Changing an antibody against a Rathayibacter rathayi N-acetyltransferase

Target sequence: MWVLADASHEEALNHFVCADPPKWLWDKHRGRHHPSKWELETQSAIRGLRLPVPEDEGVILAMFGSEIAGVIWLSFDVDETQLLVRAIATHIDYRGTGLGGRLLDEGLRLLEANRLYHQLDCAFWANIHSSNDASKHLFASRGFVDIDESPVGTSPAGLHTWAKAPGLV

Starting antibody Fv: VH: QVQLVQSGAEVKKPGASVKVSCKASGYKIIFHPLHWVRQAPGQRPEWMGWITPATGKSKYSQKFQDRVNLTRDTSASTVFMELINLRFEDTAIYYCIRVDRRNPWGQGTLVTVSS VL: EIVLTQSPLSLPVTLGQPASISCRSSQDLRRRNGYSSLNWFQQRPGQSPRRLIYKASNRDSGVPDRFSGSGSGTDFTLRISRVEAEDIGVYYCMQTFQKPRTFGQGTRLEIK

The site is largely acidic loops, including Glu55, Asp56, Asp79, Glu80 and Asp121, beside a nonpolar patch around Trp125, Ile147 and Pro166. Antibody residues carry H: (heavy) or L: (light), target residues have no prefix, and numbering is sequential along each chain. All structures and effects on binding are computed, not measured. Each mutant is compared with the parent sequence, the best design so far.

Mutant 1 changes H:Arg101 in CDR-H3, which rests against Glu80, and L:Asn33 in CDR-L1, which hydrogen-bonds to Asp56. What happens to binding with H:R101H and L:N33H?

Prediction: It likely falls sharply, and no reliable pose emerges. Histidine is shorter than arginine and mostly neutral, which may suit an acidic surface less, but either change could be responsible.

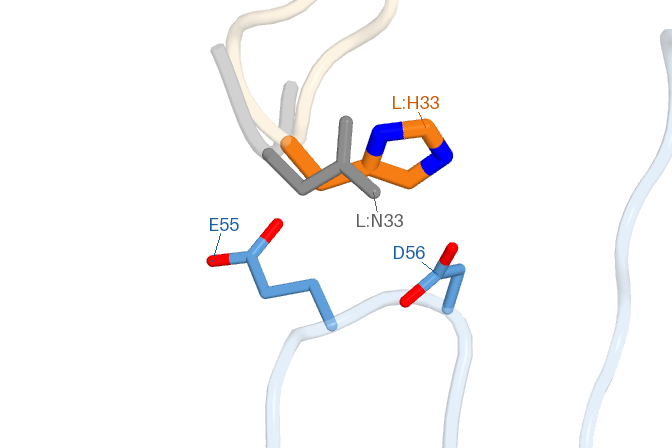
L:N33H near Glu55 and Asp56; close-ups show old side chains gray, new ones orange and target residues blue. Here and below, any dashes link polar atoms that lie close in one sampled model; the text goes by what most predictions agree on, which may be fewer bonds.

Mutant 2 carries H:P33Y, L:Y35F and L:K55W. The CDR-H1 proline touches Asp121 and Cys122, the CDR-L1 tyrosine touches Asp79, and the CDR-L2 lysine pairs with Asp77. Is binding diminished?

Prediction: Yes, greatly, with no dependable placement. Two new bulky rings and the removal of a salt-bridging charge are plausible causes.

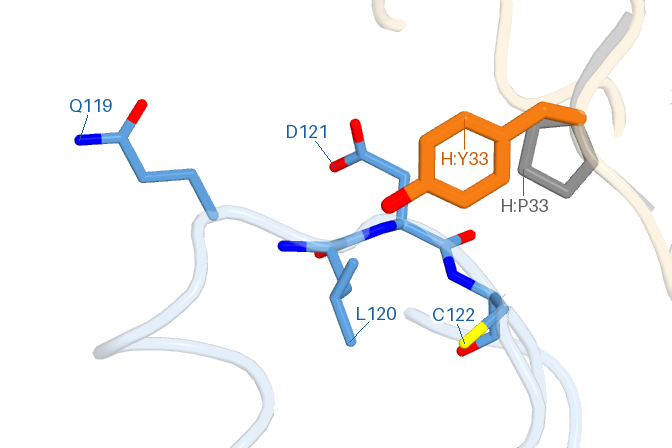
H:P33Y near Asp121 and Cys122, with the mutant laid onto the earlier pose.

Mutant 3 replaces only the arginine lying against Glu80. Does H:R101F improve complementarity?

Prediction: No, binding worsens greatly. The phenylalanine finds no lasting partner, and the backbone hydrogen bond from H:Val99 to Thr81 disappears. A flexible, positive side chain probably suits this acidic neighborhood better than a ring.

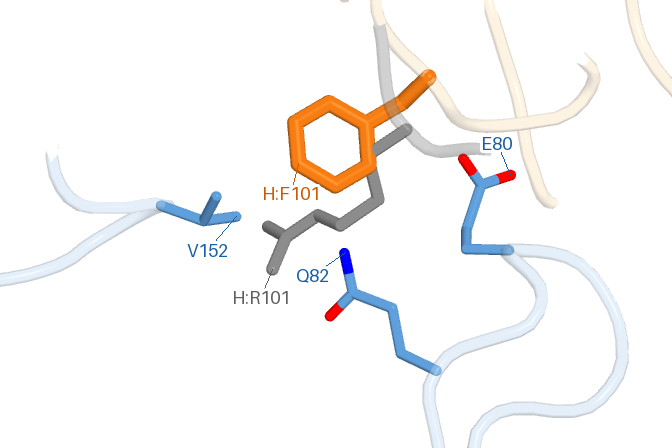
H:R101F near Glu80, Gln82 and Val152.

Mutant 4 combines H:P33L, beside Asp121 and Cys122, with H:A54S, where a CDR-H2 alanine touches Pro166. In which direction, if any, does binding move?

Prediction: Upward, and this becomes the parent sequence. H:Leu33 keeps both neighbors, while H:Ser54 adds a hydrogen bond to the Pro166 backbone. Either may help. The Thr81 bond and H:Arg101's packing on Glu80 are lost here too, so those losses alone cannot explain mutant 3.

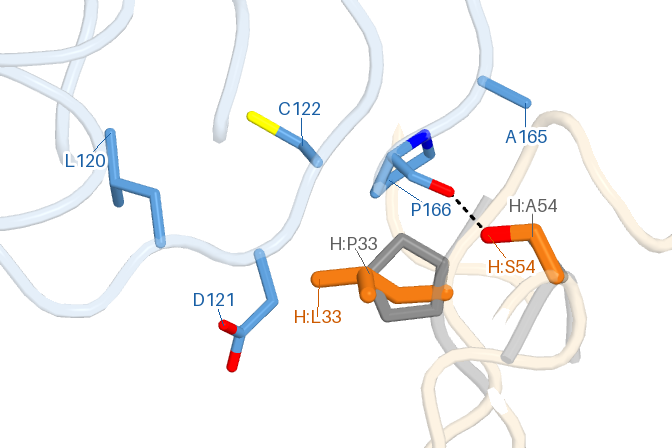
H:P33L and H:A54S near Asp121, Cys122 and Pro166.

Mutant 5 changes H:Leu33, against Asp121 and Cys122, and L:Thr96 in CDR-L3, which hydrogen-bonds to Asp79. Do H:L33F and L:T96V loosen the hold on the target?

Prediction: Yes, considerably. The phenylalanine also reaches Thr81, but valine, though shaped like threonine, cannot hydrogen-bond to Asp79. L:Lys99 loses its bond to the Gln119 backbone as well. A carboxylate deprived of a donor may be the cost, or the ring may fit poorly.

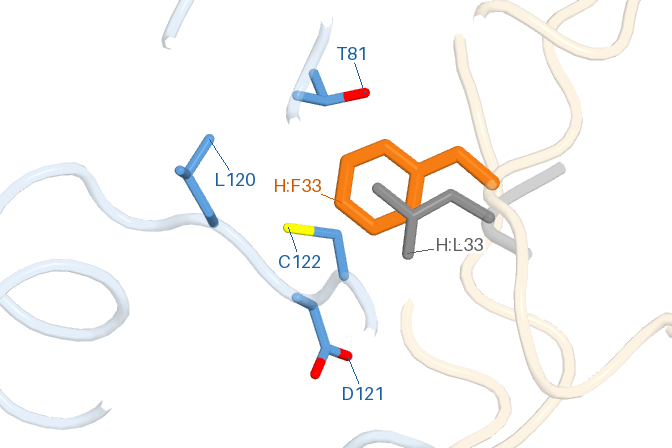
H:L33F near Thr81, Asp121 and Cys122.

Mutant 6 carries H:G26H, H:T52M and L:N33F. The CDR-H1 glycine has no regular target contact, the CDR-H2 threonine touches Pro166, and the asparagine bonds to Asp56. Does this cost anything in binding?

Prediction: Yes, a great deal, and the pose becomes uncertain. All three side chains grow, so crowding is possible, and phenylalanine offers Asp56 no hydrogen bond.

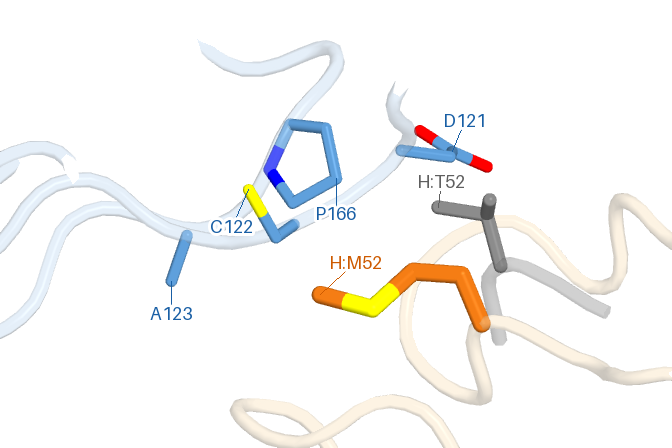
H:T52M near Asp121 and Pro166.

Mutant 7 changes the same threonine by Pro166, along with L:Arg31 in CDR-L1, which touches Val78 and forms a salt bridge with Asp79. What happens with H:T52V and L:R31G?

Prediction: Binding likely drops steeply, leaving no trustworthy pose. Removing Asp79's charged partner is a natural suspect, though the lost hydroxyl at H:52 may also matter.

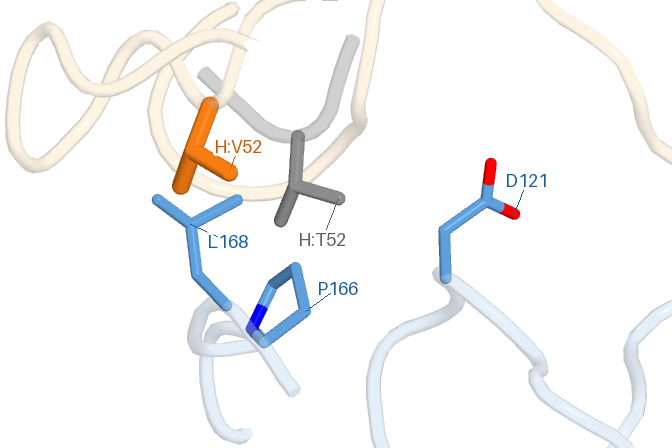
H:T52V near Asp121 and Pro166.

Mutant 8 carries H:H32Y, H:R101K and L:R32T. The CDR-H1 histidine lies against Trp125, H:Arg101 now only grazes Glu80 and Gln82, and L:Arg32 in CDR-L1 touches Glu55. Is binding diminished?

Prediction: No, it is about the same, and the parent sequence stays. The tyrosine touches Trp125 and Ile147, and the threonine hydrogen-bonds to Glu55. The lysine makes no persistent contact but keeps the positive charge, perhaps why it is tolerated where phenylalanine was not.

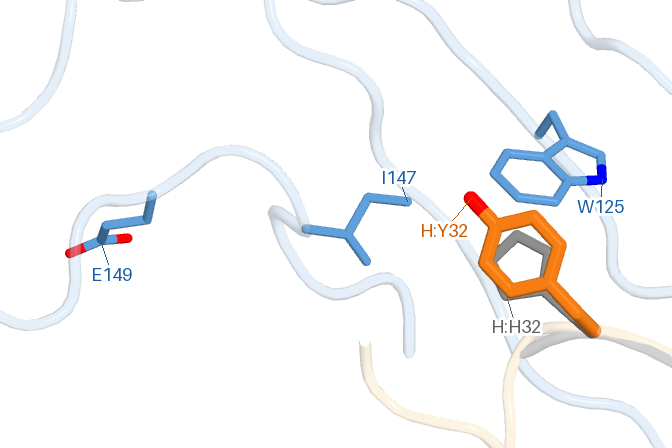
H:H32Y near Trp125, Ile147 and Glu149.

Mutant 9 changes H:Tyr27 in CDR-H1, which has no stable target contact, and H:Ser54, bonded to the Pro166 backbone. Do H:Y27K and H:S54L improve complementarity?

Prediction: No, binding is much worse, with no convincing pose. Leucine cannot make the serine's bond and may be too large. The tyrosine could also be supporting its own loop.

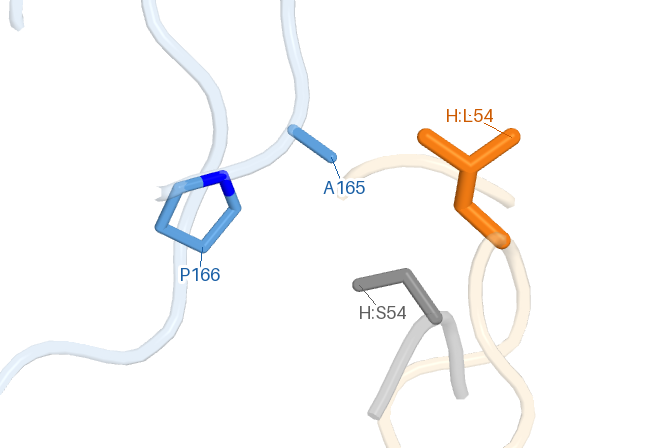
H:S54L near Ala165 and Pro166.

Mutant 10 carries L:Y35S and L:S37Y, exchanging two CDR-L1 residues that both hydrogen-bond to Asp79 in the parent sequence. Which way does binding go?

Prediction: Steeply downward, and the antibody shifts. L:Ser35 loses touch with the target, L:Tyr37 bonds to His118 instead, and L:Arg31 loses its salt bridge to Asp79. Both hydroxyls remain, so their placement appears to be what counts.

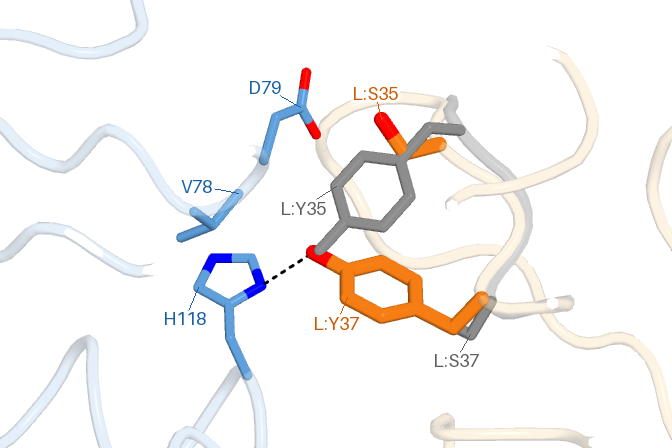
L:Y35S and L:S37Y near Val78, Asp79 and His118, with the old binder laid onto the new pose.

Mutant 11 carries H:Y27Q, H:L33F and L:S37R. The tyrosine has no regular partner, the leucine touches Asp121 and Cys122, and the serine bonds to Asp79. Is the hold reduced?

Prediction: Yes, severely, and no pose is reliable. Arginine complements aspartate in charge but may not fit a serine's space. The other two changes could also contribute.

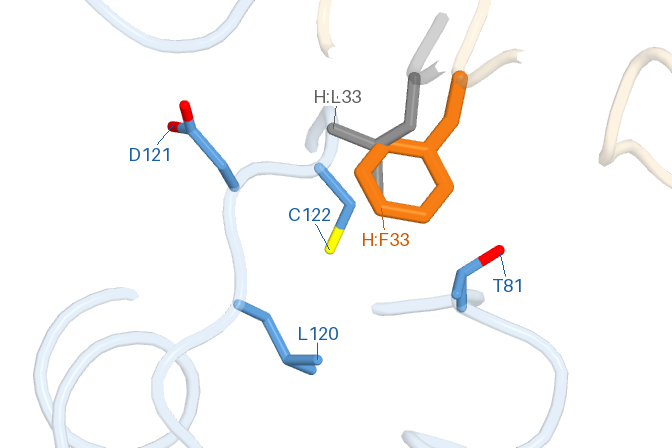
H:L33F near Thr81, Leu120, Asp121 and Cys122.

Mutant 12 changes H:Phe31 in CDR-H1, nestled against Val145, Ile147, Ala163 and Ala165, and H:Ser54, bonded to Pro166. Do H:F31V and H:S54V cost any binding?

Prediction: Yes, much is lost, and the placement is doubtful. Valine probably covers too little of the nonpolar patch at H:31, and it lacks a hydroxyl at H:54.

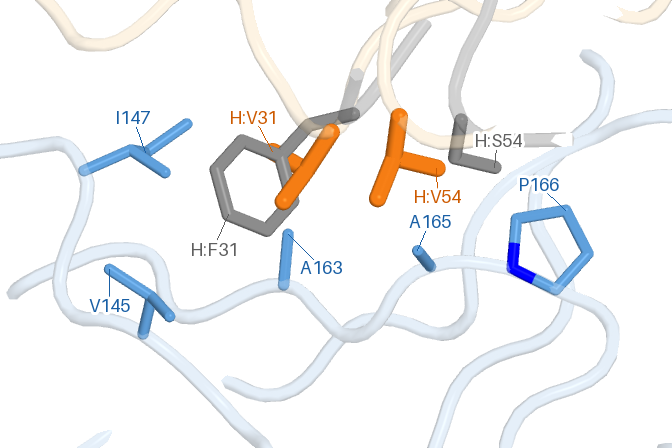
H:F31V and H:S54V near Val145, Ile147, Ala163, Ala165 and Pro166.

Mutant 13 changes L:Ser37, bonded to Asp79, and L:Lys55, paired with Asp77. What happens with L:S37E and L:K55R?

Prediction: Binding likely falls a long way, without a credible pose. The arginine preserves charge, so repulsion between the glutamate and Asp79 seems the likelier cause, though neither change is tested alone.

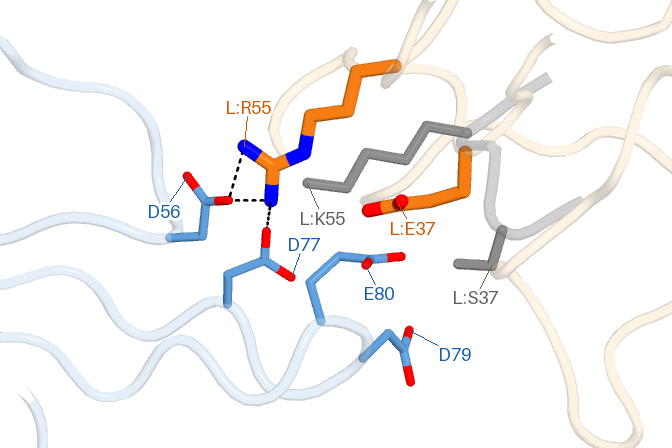
L:K55R and L:S37E near Asp77, Asp79 and Glu80.

Mutant 14 changes L:Gly34 in CDR-L1, which makes no regular contact with the target. Is binding diminished by L:G34R?

Prediction: No, it is enhanced, and this becomes the parent sequence. The arginine lies against Pro54 and forms salt bridges with Asp56 and Glu57, while L:Asn33 gives up its bond to Asp56. CDR-H3 also gains hydrogen bonds to Thr161 and the Ser150 backbone. Placing a positive charge by two carboxylates probably drives the gain.

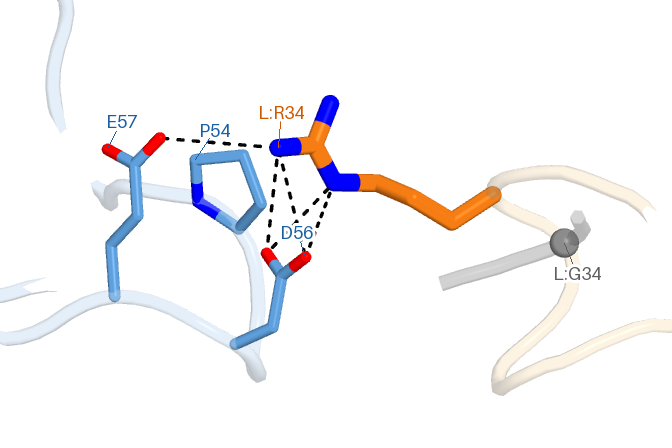
L:G34R near Pro54, Asp56 and Glu57.

Mutant 15 carries H:T52S, L:R32T and L:K99Y. The threonine touches Pro166, the arginine touches Glu55, and the CDR-L3 lysine bonds to the Gln119 backbone. Does complementarity improve?

Prediction: Yes, binding improves, and all three changes are kept. H:Ser52 bonds to the Asp121 backbone, L:Thr32 touches Asp56, and L:Tyr99 joins H:Trp50 against Leu120. The new bond and nonpolar packing may outweigh losing the two recent CDR-H3 bonds and the salt bridge from H:Lys59 to Asp121. No single change can be credited.

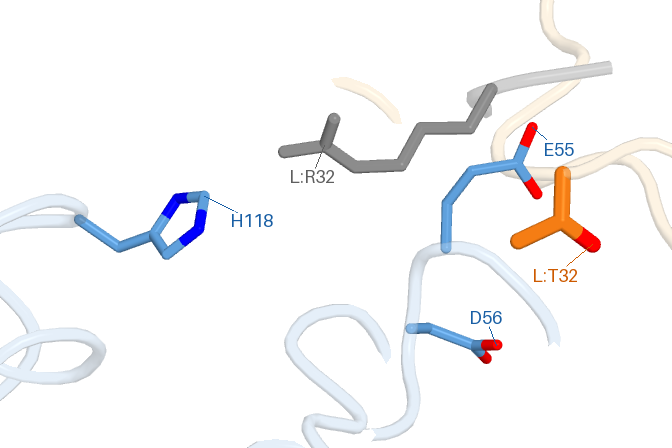
L:R32T near Glu55, Asp56 and His118.

Mutant 15 is the best design overall, with a confidently modelled interface and far better predicted binding than the start. It carries H:P33L, H:T52S, H:A54S, L:R32T, L:G34R and L:K99Y.

Final sequence: VH: QVQLVQSGAEVKKPGASVKVSCKASGYKIIFHLLHWVRQAPGQRPEWMGWISPSTGKSKYSQKFQDRVNLTRDTSASTVFMELINLRFEDTAIYYCIRVDRRNPWGQGTLVTVSS VL: EIVLTQSPLSLPVTLGQPASISCRSSQDLRRTNRYSSLNWFQQRPGQSPRRLIYKASNRDSGVPDRFSGSGSGTDFTLRISRVEAEDIGVYYCMQTFQYPRTFGQGTRLEIK

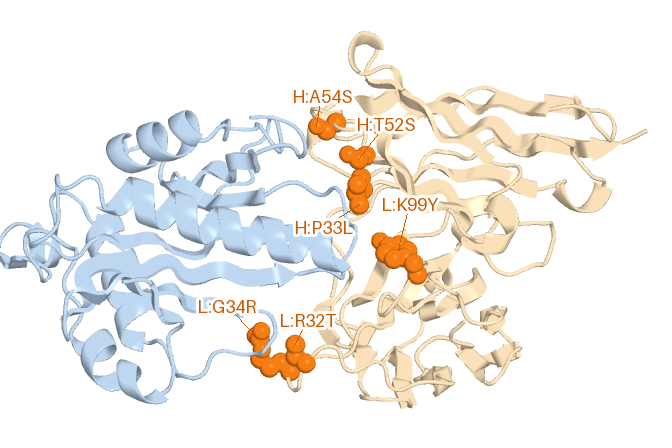
The final complex, with the target pale blue, the antibody pale orange and the changed side chains as orange spheres.

The predictions favor positive charges placed to meet the target's carboxylates: L:Arg34 at Asp56 and Glu57, L:Arg31 at Asp79, L:Lys55 at Asp77, L:Arg51 at Glu80, and H:Arg98 and H:Arg102 at Glu149. Asp79 also takes hydrogen bonds from the hydroxyls of L:Tyr35, L:Ser37 and L:Thr96. Small serines at H:52 and H:54 suit the backbone at Asp121 and Pro166. Nonpolar packing comes from H:Phe31 on the Ile147 patch, H:Leu33 by Thr81 and Asp121, and H:Trp50 and L:Tyr99 on Leu120.

They disfavor phenylalanine at H:101, rings at H:33, larger nonpolar residues at H:52 or H:54, shrinking H:Phe31, enlarging L:Ser37, and removing Asp79's partners. Only the benefit of L:G34R and the cost of H:R101F rest on single changes; the other preferences are inferred from combined changes and modelled contacts.